# Substitutions in a nanobody directed at a DUF4287 domain-containing protein

The starting design was a nanobody (VHH) of 116 residues, modelled against a largely helical site on a DUF4287 domain-containing protein.

Target sequence: MGLSPKEMETAIINNLPAKTGKSINEWFNVLLKENLASNKEMKACLKEKHQVGHFQAQTIVKMYLEQ

Starting nanobody: QVQLQESGGGLVQAGGSLRLSCVASGRGAGRLNMVWFRQAPGKERKFVAAILGTNPLYAESVKGRFTISRDNAKNTVHLQMNSLKPEDTAVYYCHSFRGSPENYYWGKGTQVTVSS

Residues are numbered sequentially along each chain, without an antibody numbering scheme. All structures and binding effects described here were computed, and none was measured.

The nanobody's V35, F47, A50 and L57 gathered around target L32. In CDR2, L57 also met target N25 and F28, L52 lay against target F28, Y64 and Q67, and N55 hydrogen-bonded to target N25. In CDR3, F97 rested on target Y64 and L65, while G99 made a backbone-to-backbone hydrogen bond with L65. Binder F37, Y104 and P101 touched target loop residues N35, A37 and S38, respectively.

Each round modified the working design, meaning the best so far. Substitutions always refer to the nanobody.

## Round 1: F97W

F97W enlarged the CDR3 ring that lay on target Y64 and L65. The model output was severely impaired binding, and the starting design was retained. No reliable pose emerged, so the contacts offered no explanation, although the larger ring may have been hard to accommodate in these surroundings.

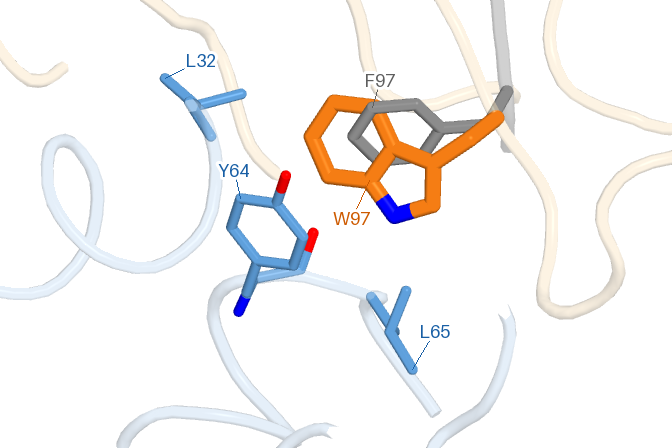
F97W near target L32, Y64 and L65, with the old side chain gray, the new one orange and target residues blue, as in all close-ups. These views use one predicted model apiece and draw its polar contacts as dashes; the text goes by what most predictions agree on, which may be fewer bonds.

## Round 2: L57F, F97W and P101L

F97W was now combined with L57F, at the CDR2 contact with target N25, F28 and L32, and P101L, at the CDR3 contact with target S38. This variant behaved in the model as an improved binder and became the working design.

F57 kept the leucine's partners. W97 stayed on target Y64 and L65 and added a hydrogen bond to the L65 backbone, which phenylalanine's side chain cannot donate. L101 made no lasting contact, but binder E102 reached target S38 and N39, hydrogen-bonding to the latter's backbone. The N55 and G99 hydrogen bonds were lost. Tryptophan apparently needed one or both accompanying substitutions.

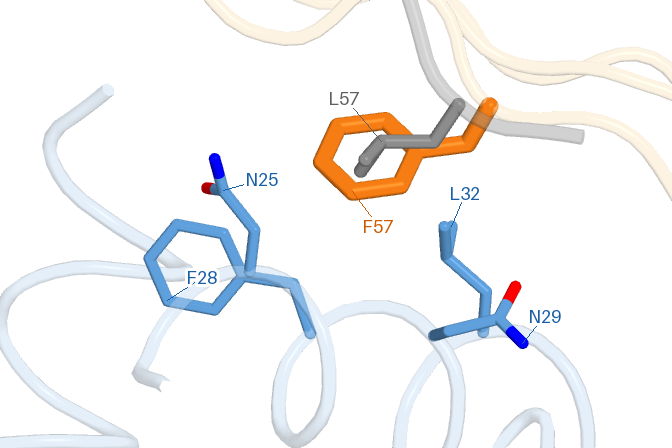
L57F beside target N25, F28, N29 and L32.

## Round 3: Y58V and S100Q

Y58V removed a CDR2 ring that grazed target N29, and S100Q lengthened a CDR3 residue that brushed target L65 and E66. With both included, the binder was expected to track the working design closely, and neither was kept. V58 had no stable contact, while Q100 met target E66 and hydrogen-bonded to it. Such a peripheral bond may gain little over bonds to water, or the two effects may have cancelled.

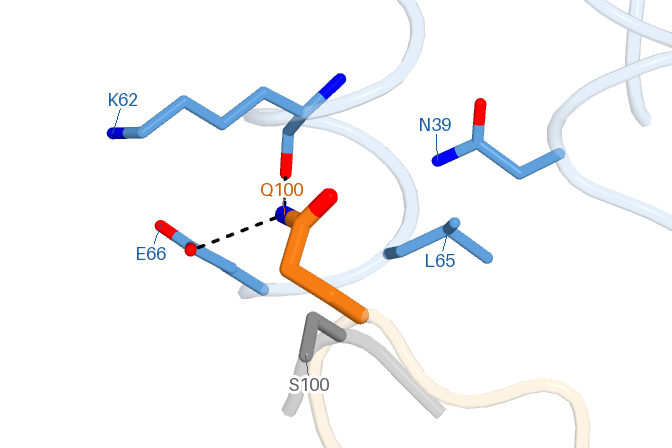
S100Q with target N39, K62, L65 and E66.

## Round 4: F57L, G99S and L101V

F57L restored leucine against target N25, F28 and L32. In CDR3, G99S added a side chain where glycine skimmed target L65, and L101V shortened a residue with no regular partner. Together they sharply reduced predicted binding and were discarded. No dependable pose was found. As in round 1, L57 was paired with W97, a possible mismatch, though the other substitutions may have contributed.

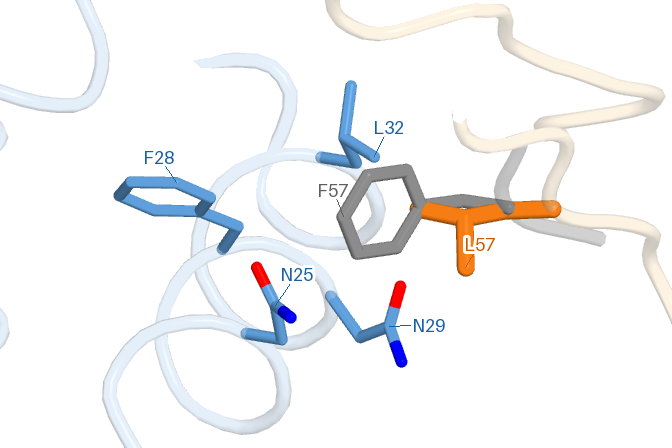
F57L near target N25, F28, N29 and L32.

## Round 5: L52I

L52I moved the branch point of the CDR2 side chain lying against target F28, Y64 and Q67. It seemed to diminish predicted affinity and was not adopted. I52 kept those partners and added target L32. Binder N33 and W97 gained hydrogen bonds to the target Y64 backbone, and L101 reached target S38, but E102 lost its hold on S38 and N39. Branching nearer the backbone may have altered the fit enough to outweigh the additions.

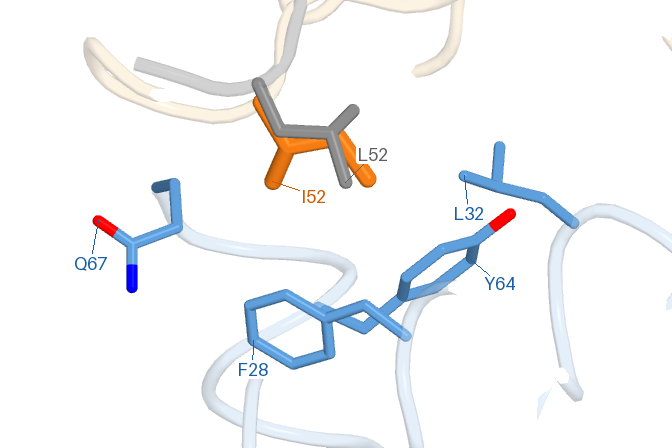
L52I among target F28, L32, Y64 and Q67.

## Round 6: G53Y, N55T and W97F

G53Y and N55T changed CDR2 residues in marginal contact with target Q67 and N25, respectively. W97F replaced the tryptophan that lay on target Y64 and L65 and bonded to the L65 backbone. The model output was impaired binding, so the working design stood.

Y53 and T55 remained marginal, and F97 kept the packing without the bond. Binder F57 gained target N29 and G99 recovered its backbone bond, but the E102 contacts disappeared. Losing the tryptophan's bond was a plausible cost, though it was not isolated.

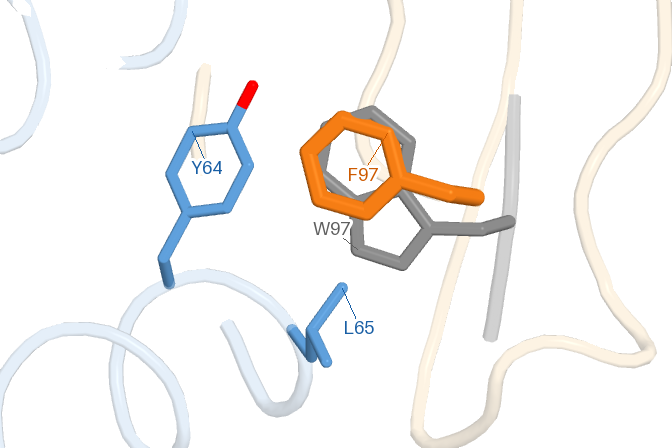
W97F against target Y64 and L65.

## Round 7: N33P

N33P placed proline at the CDR1 position touching target Q67. The variant behaved as an improved binder in the prediction and became the working design. P33 still met Q67, and binder F57 extended to target N29. With so little change in contacts, the benefit may have come from proline restricting the backbone to a suitable shape.

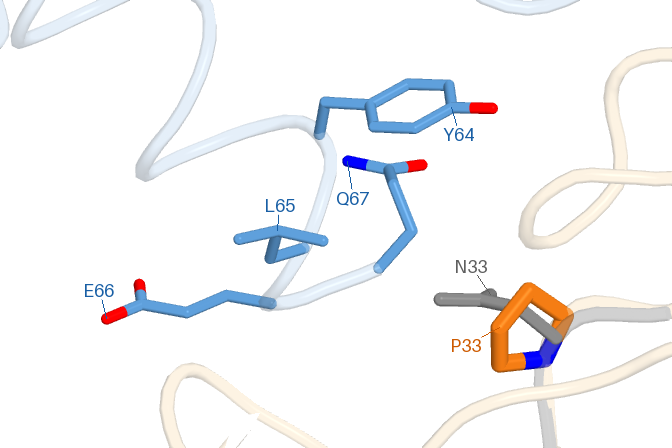
N33P alongside target Y64, L65, E66 and Q67.

## Round 8: F57A

F57A cut the ring spanning target N25, F28, N29 and L32 down to a methyl group. Carrying it, the binder was predicted to underperform the working design by a wide margin, and it was set aside. A57 only grazed target N29 and L32, the pose shifted, and binder L52 lost target Y64. The ring's broad surface therefore appeared to help seat CDR2 on the target helix.

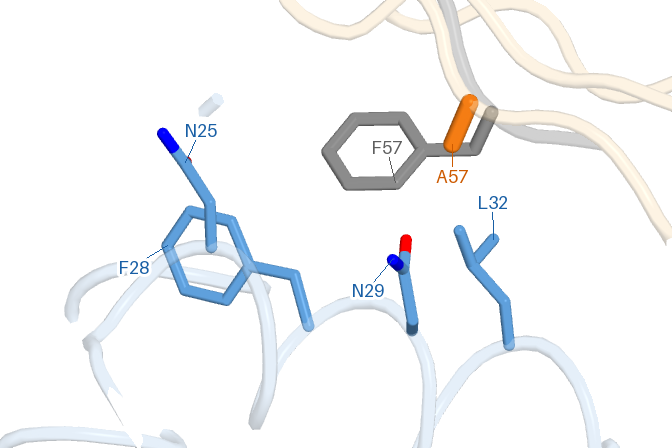
F57A facing target N25, F28, N29 and L32.

## Round 9: G99V

G99V added a branched side chain to the CDR3 glycine, whose backbone was again bonded to that of target L65. In this binder it did not appreciably alter predicted binding, and glycine was retained. V99 lay against target L65 and E66 without the bond, suggesting a roughly even exchange of hydrogen bonding for packing.

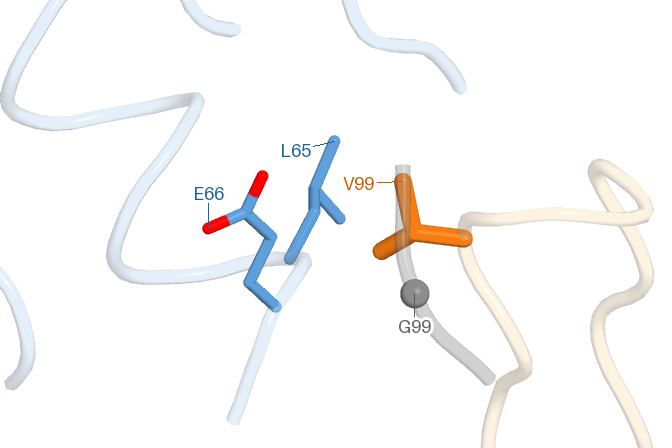
G99V next to target L65 and E66.

## Round 10: Y58R

Y58R put a long, positively charged side chain in place of the CDR2 tyrosine that grazed target N29. It seemed to diminish predicted affinity greatly and was dropped. No credible pose remained, which so faint a contact did not explain. Valine had been tolerated in round 3, so arginine's charge or length was a likelier cause than loss of the ring.

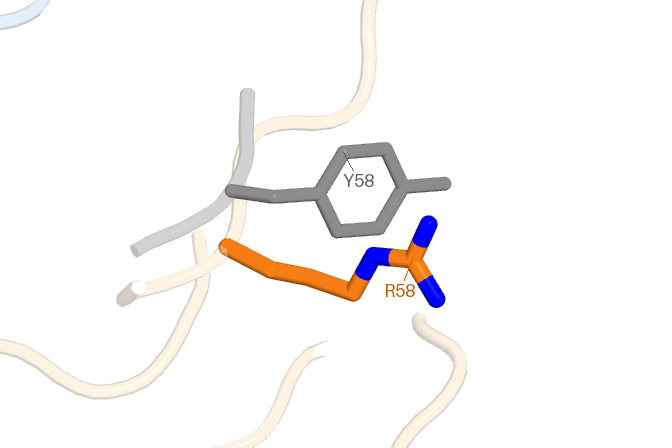
Y58R, with no target residue close enough to be drawn.

## Round 11: A50I and S100K

A50I enlarged a small CDR2 residue in contact with target L32, and S100K added positive charge where serine brushed target L65. The model output was heavily impaired binding, with no reliable pose, and both were discarded. Isoleucine may have crowded the cluster around target L32. Position 100 had accepted the fairly long glutamine, but an effect of lysine's charge could not be excluded.

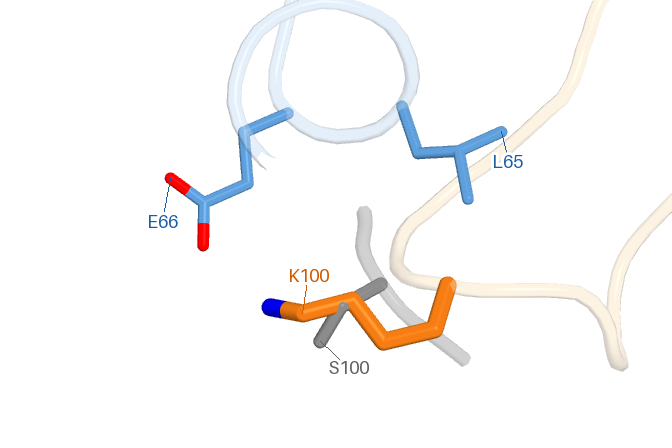
S100K near target L65 and E66, with the variant laid onto the earlier design's pose.

## Round 12: L52F and G53F

L52F and G53F introduced adjacent rings into CDR2, where leucine met target F28, Y64 and Q67 and glycine skimmed Q67. The modelled variant behaved as a binder equivalent to the working design and did not replace it. F52 added target L32, F53 found no lasting partner, and binder F57 lost target N29. Position 52 apparently had room for a ring, which like leucine is unbranched at its first carbon.

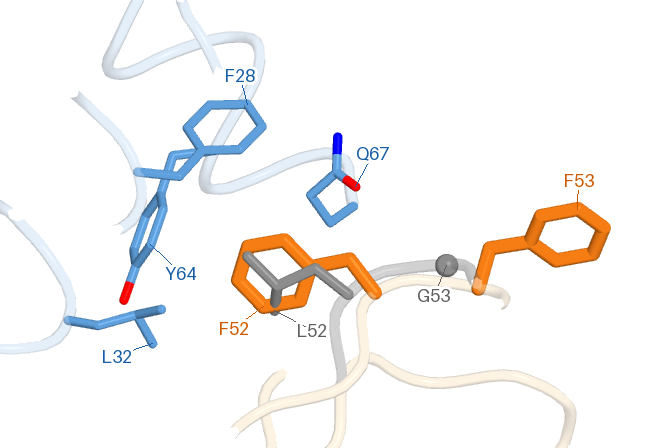
L52F and G53F with target F28, L32, Y64 and Q67.

## Round 13: P33L and F57L

P33L replaced the CDR1 proline touching target Q67, while F57L reduced the side chain covering target N25, F28, N29 and L32. With this pair, the binder was expected to fall far short of the working design, which was kept. The model found no convincing pose. Leucine 57 had again fared poorly alongside W97, although freeing the backbone at position 33 may also have mattered.

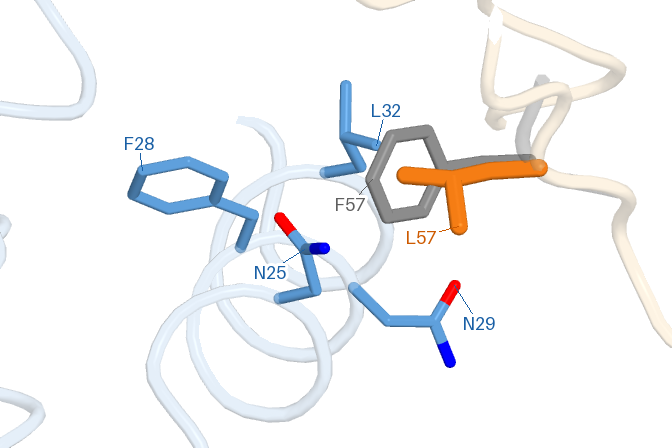
F57L near target N25, F28, N29 and L32, with the variant laid onto the earlier design's pose.

## Round 14: L32T, W97G and R98K

L32T changed the nanobody's own L32, a CDR1 residue without a stable target contact. W97G removed the side chain of a residue that lay on target Y64 and L65 and by now bonded to both backbones, and R98K altered a neighbour that grazed L65. The combination drastically reduced predicted binding and was not carried forward. No pose could be trusted. Loss of the tryptophan's surface was the likeliest cause, though it was not tested alone.

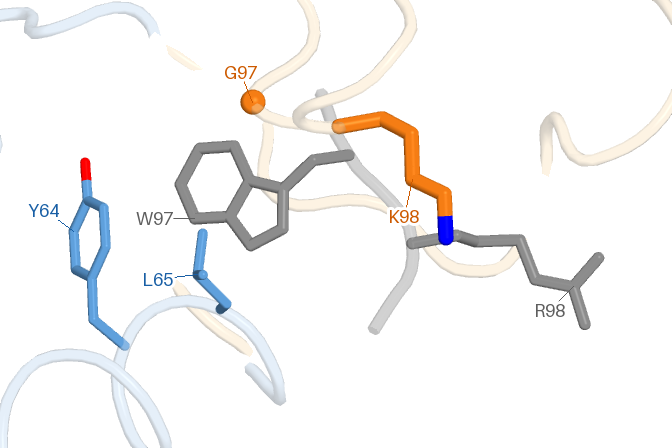
W97G and R98K beside target Y64 and L65.

## Round 15: F57N

F57N exchanged the ring on target N25, F28, N29 and L32 for a small polar amide. It seemed to diminish predicted affinity, less severely than alanine had, and phenylalanine stayed. N57 retained only target L32. Although the helix offered two asparagines as polar partners, broad coverage appeared to matter more.

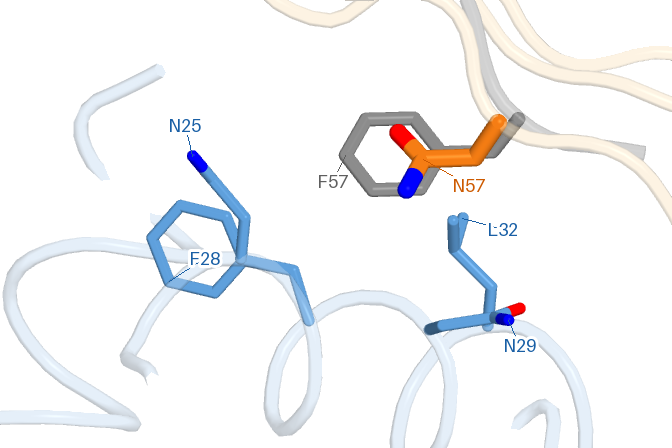
F57N opposite target N25, F28, N29 and L32.

## Round 16: N55H and W97Y

N55H altered the CDR2 residue that brushed target N25, and W97Y replaced the tryptophan packed on and bonded to target Y64 and L65. The model output was strongly impaired binding, and neither was kept. There was no reliable pose to interpret. Tyrosine's hydroxyl may have been poorly placed to replace the indole NH, but histidine could equally have been responsible.

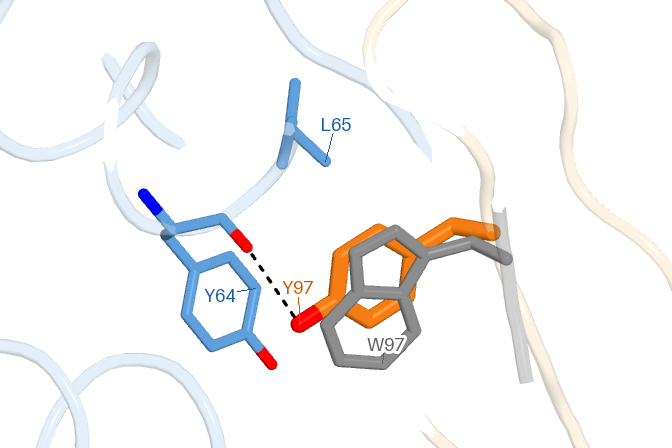
W97Y near target Y64 and L65.

## Round 17: N55L and P56E

N55L made the CDR2 residue that brushed target N25 nonpolar, and P56E replaced an adjacent proline with no regular target partner. The variant behaved as an improved binder in the model and became the working design. L55 settled against target F28, E56 made no stable contact, and framework residue W106 gained target N35. Covering more of F28 was a plausible benefit, although E56 may have helped by changing the loop's shape.

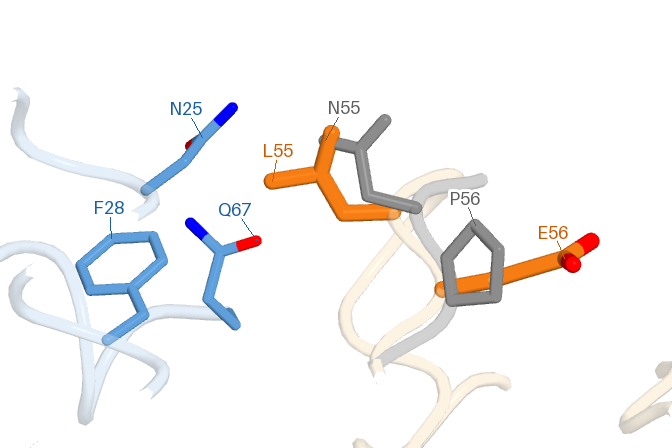
N55L and P56E with target N25, F28 and Q67.

## The final design and what the target favors

The round 17 variant was the best overall. It carried N33P, N55L, P56E, L57F, F97W and P101L, had a confidently modelled interface, and was predicted to bind far better than the starting design.

Final nanobody: QVQLQESGGGLVQAGGSLRLSCVASGRGAGRLPMVWFRQAPGKERKFVAAILGTLEFYAESVKGRFTISRDNAKNTVHLQMNSLKPEDTAVYYCHSWRGSLENYYWGKGTQVTVSS

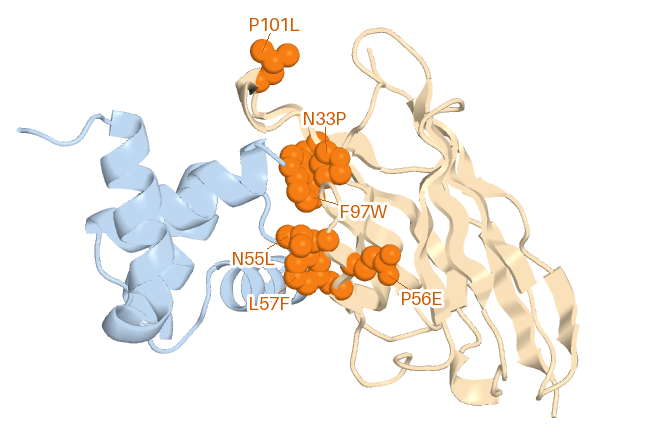
The final complex, with the target pale blue, the binder pale orange and side chains that differ from the start shown as orange spheres.

The predictions favored nonpolar coverage of target F28 and L32. Phenylalanine served best at binder position 57, supported by leucine at 52 and, in combination with E56, at 55. Binder V35, F47 and A50 completed the cluster around target L32. At target Y64 and L65, the preferred partner was tryptophan 97, offering both a broad ring and a hydrogen bond to the backbone, but it succeeded only in designs that also held F57. Proline was favored at 33, beside target Q67, while binder F37, W106 and Y104 covered target N35 and A37.

The predictions argued against smaller residues at 57, isoleucine at 52 and arginine at 58. Replacing W97, or adding bulk at 50 together with lysine at 100, also fared poorly, though only combined substitutions tested these. Extra contacts with target E66 from positions 99 and 100 brought no predicted gain.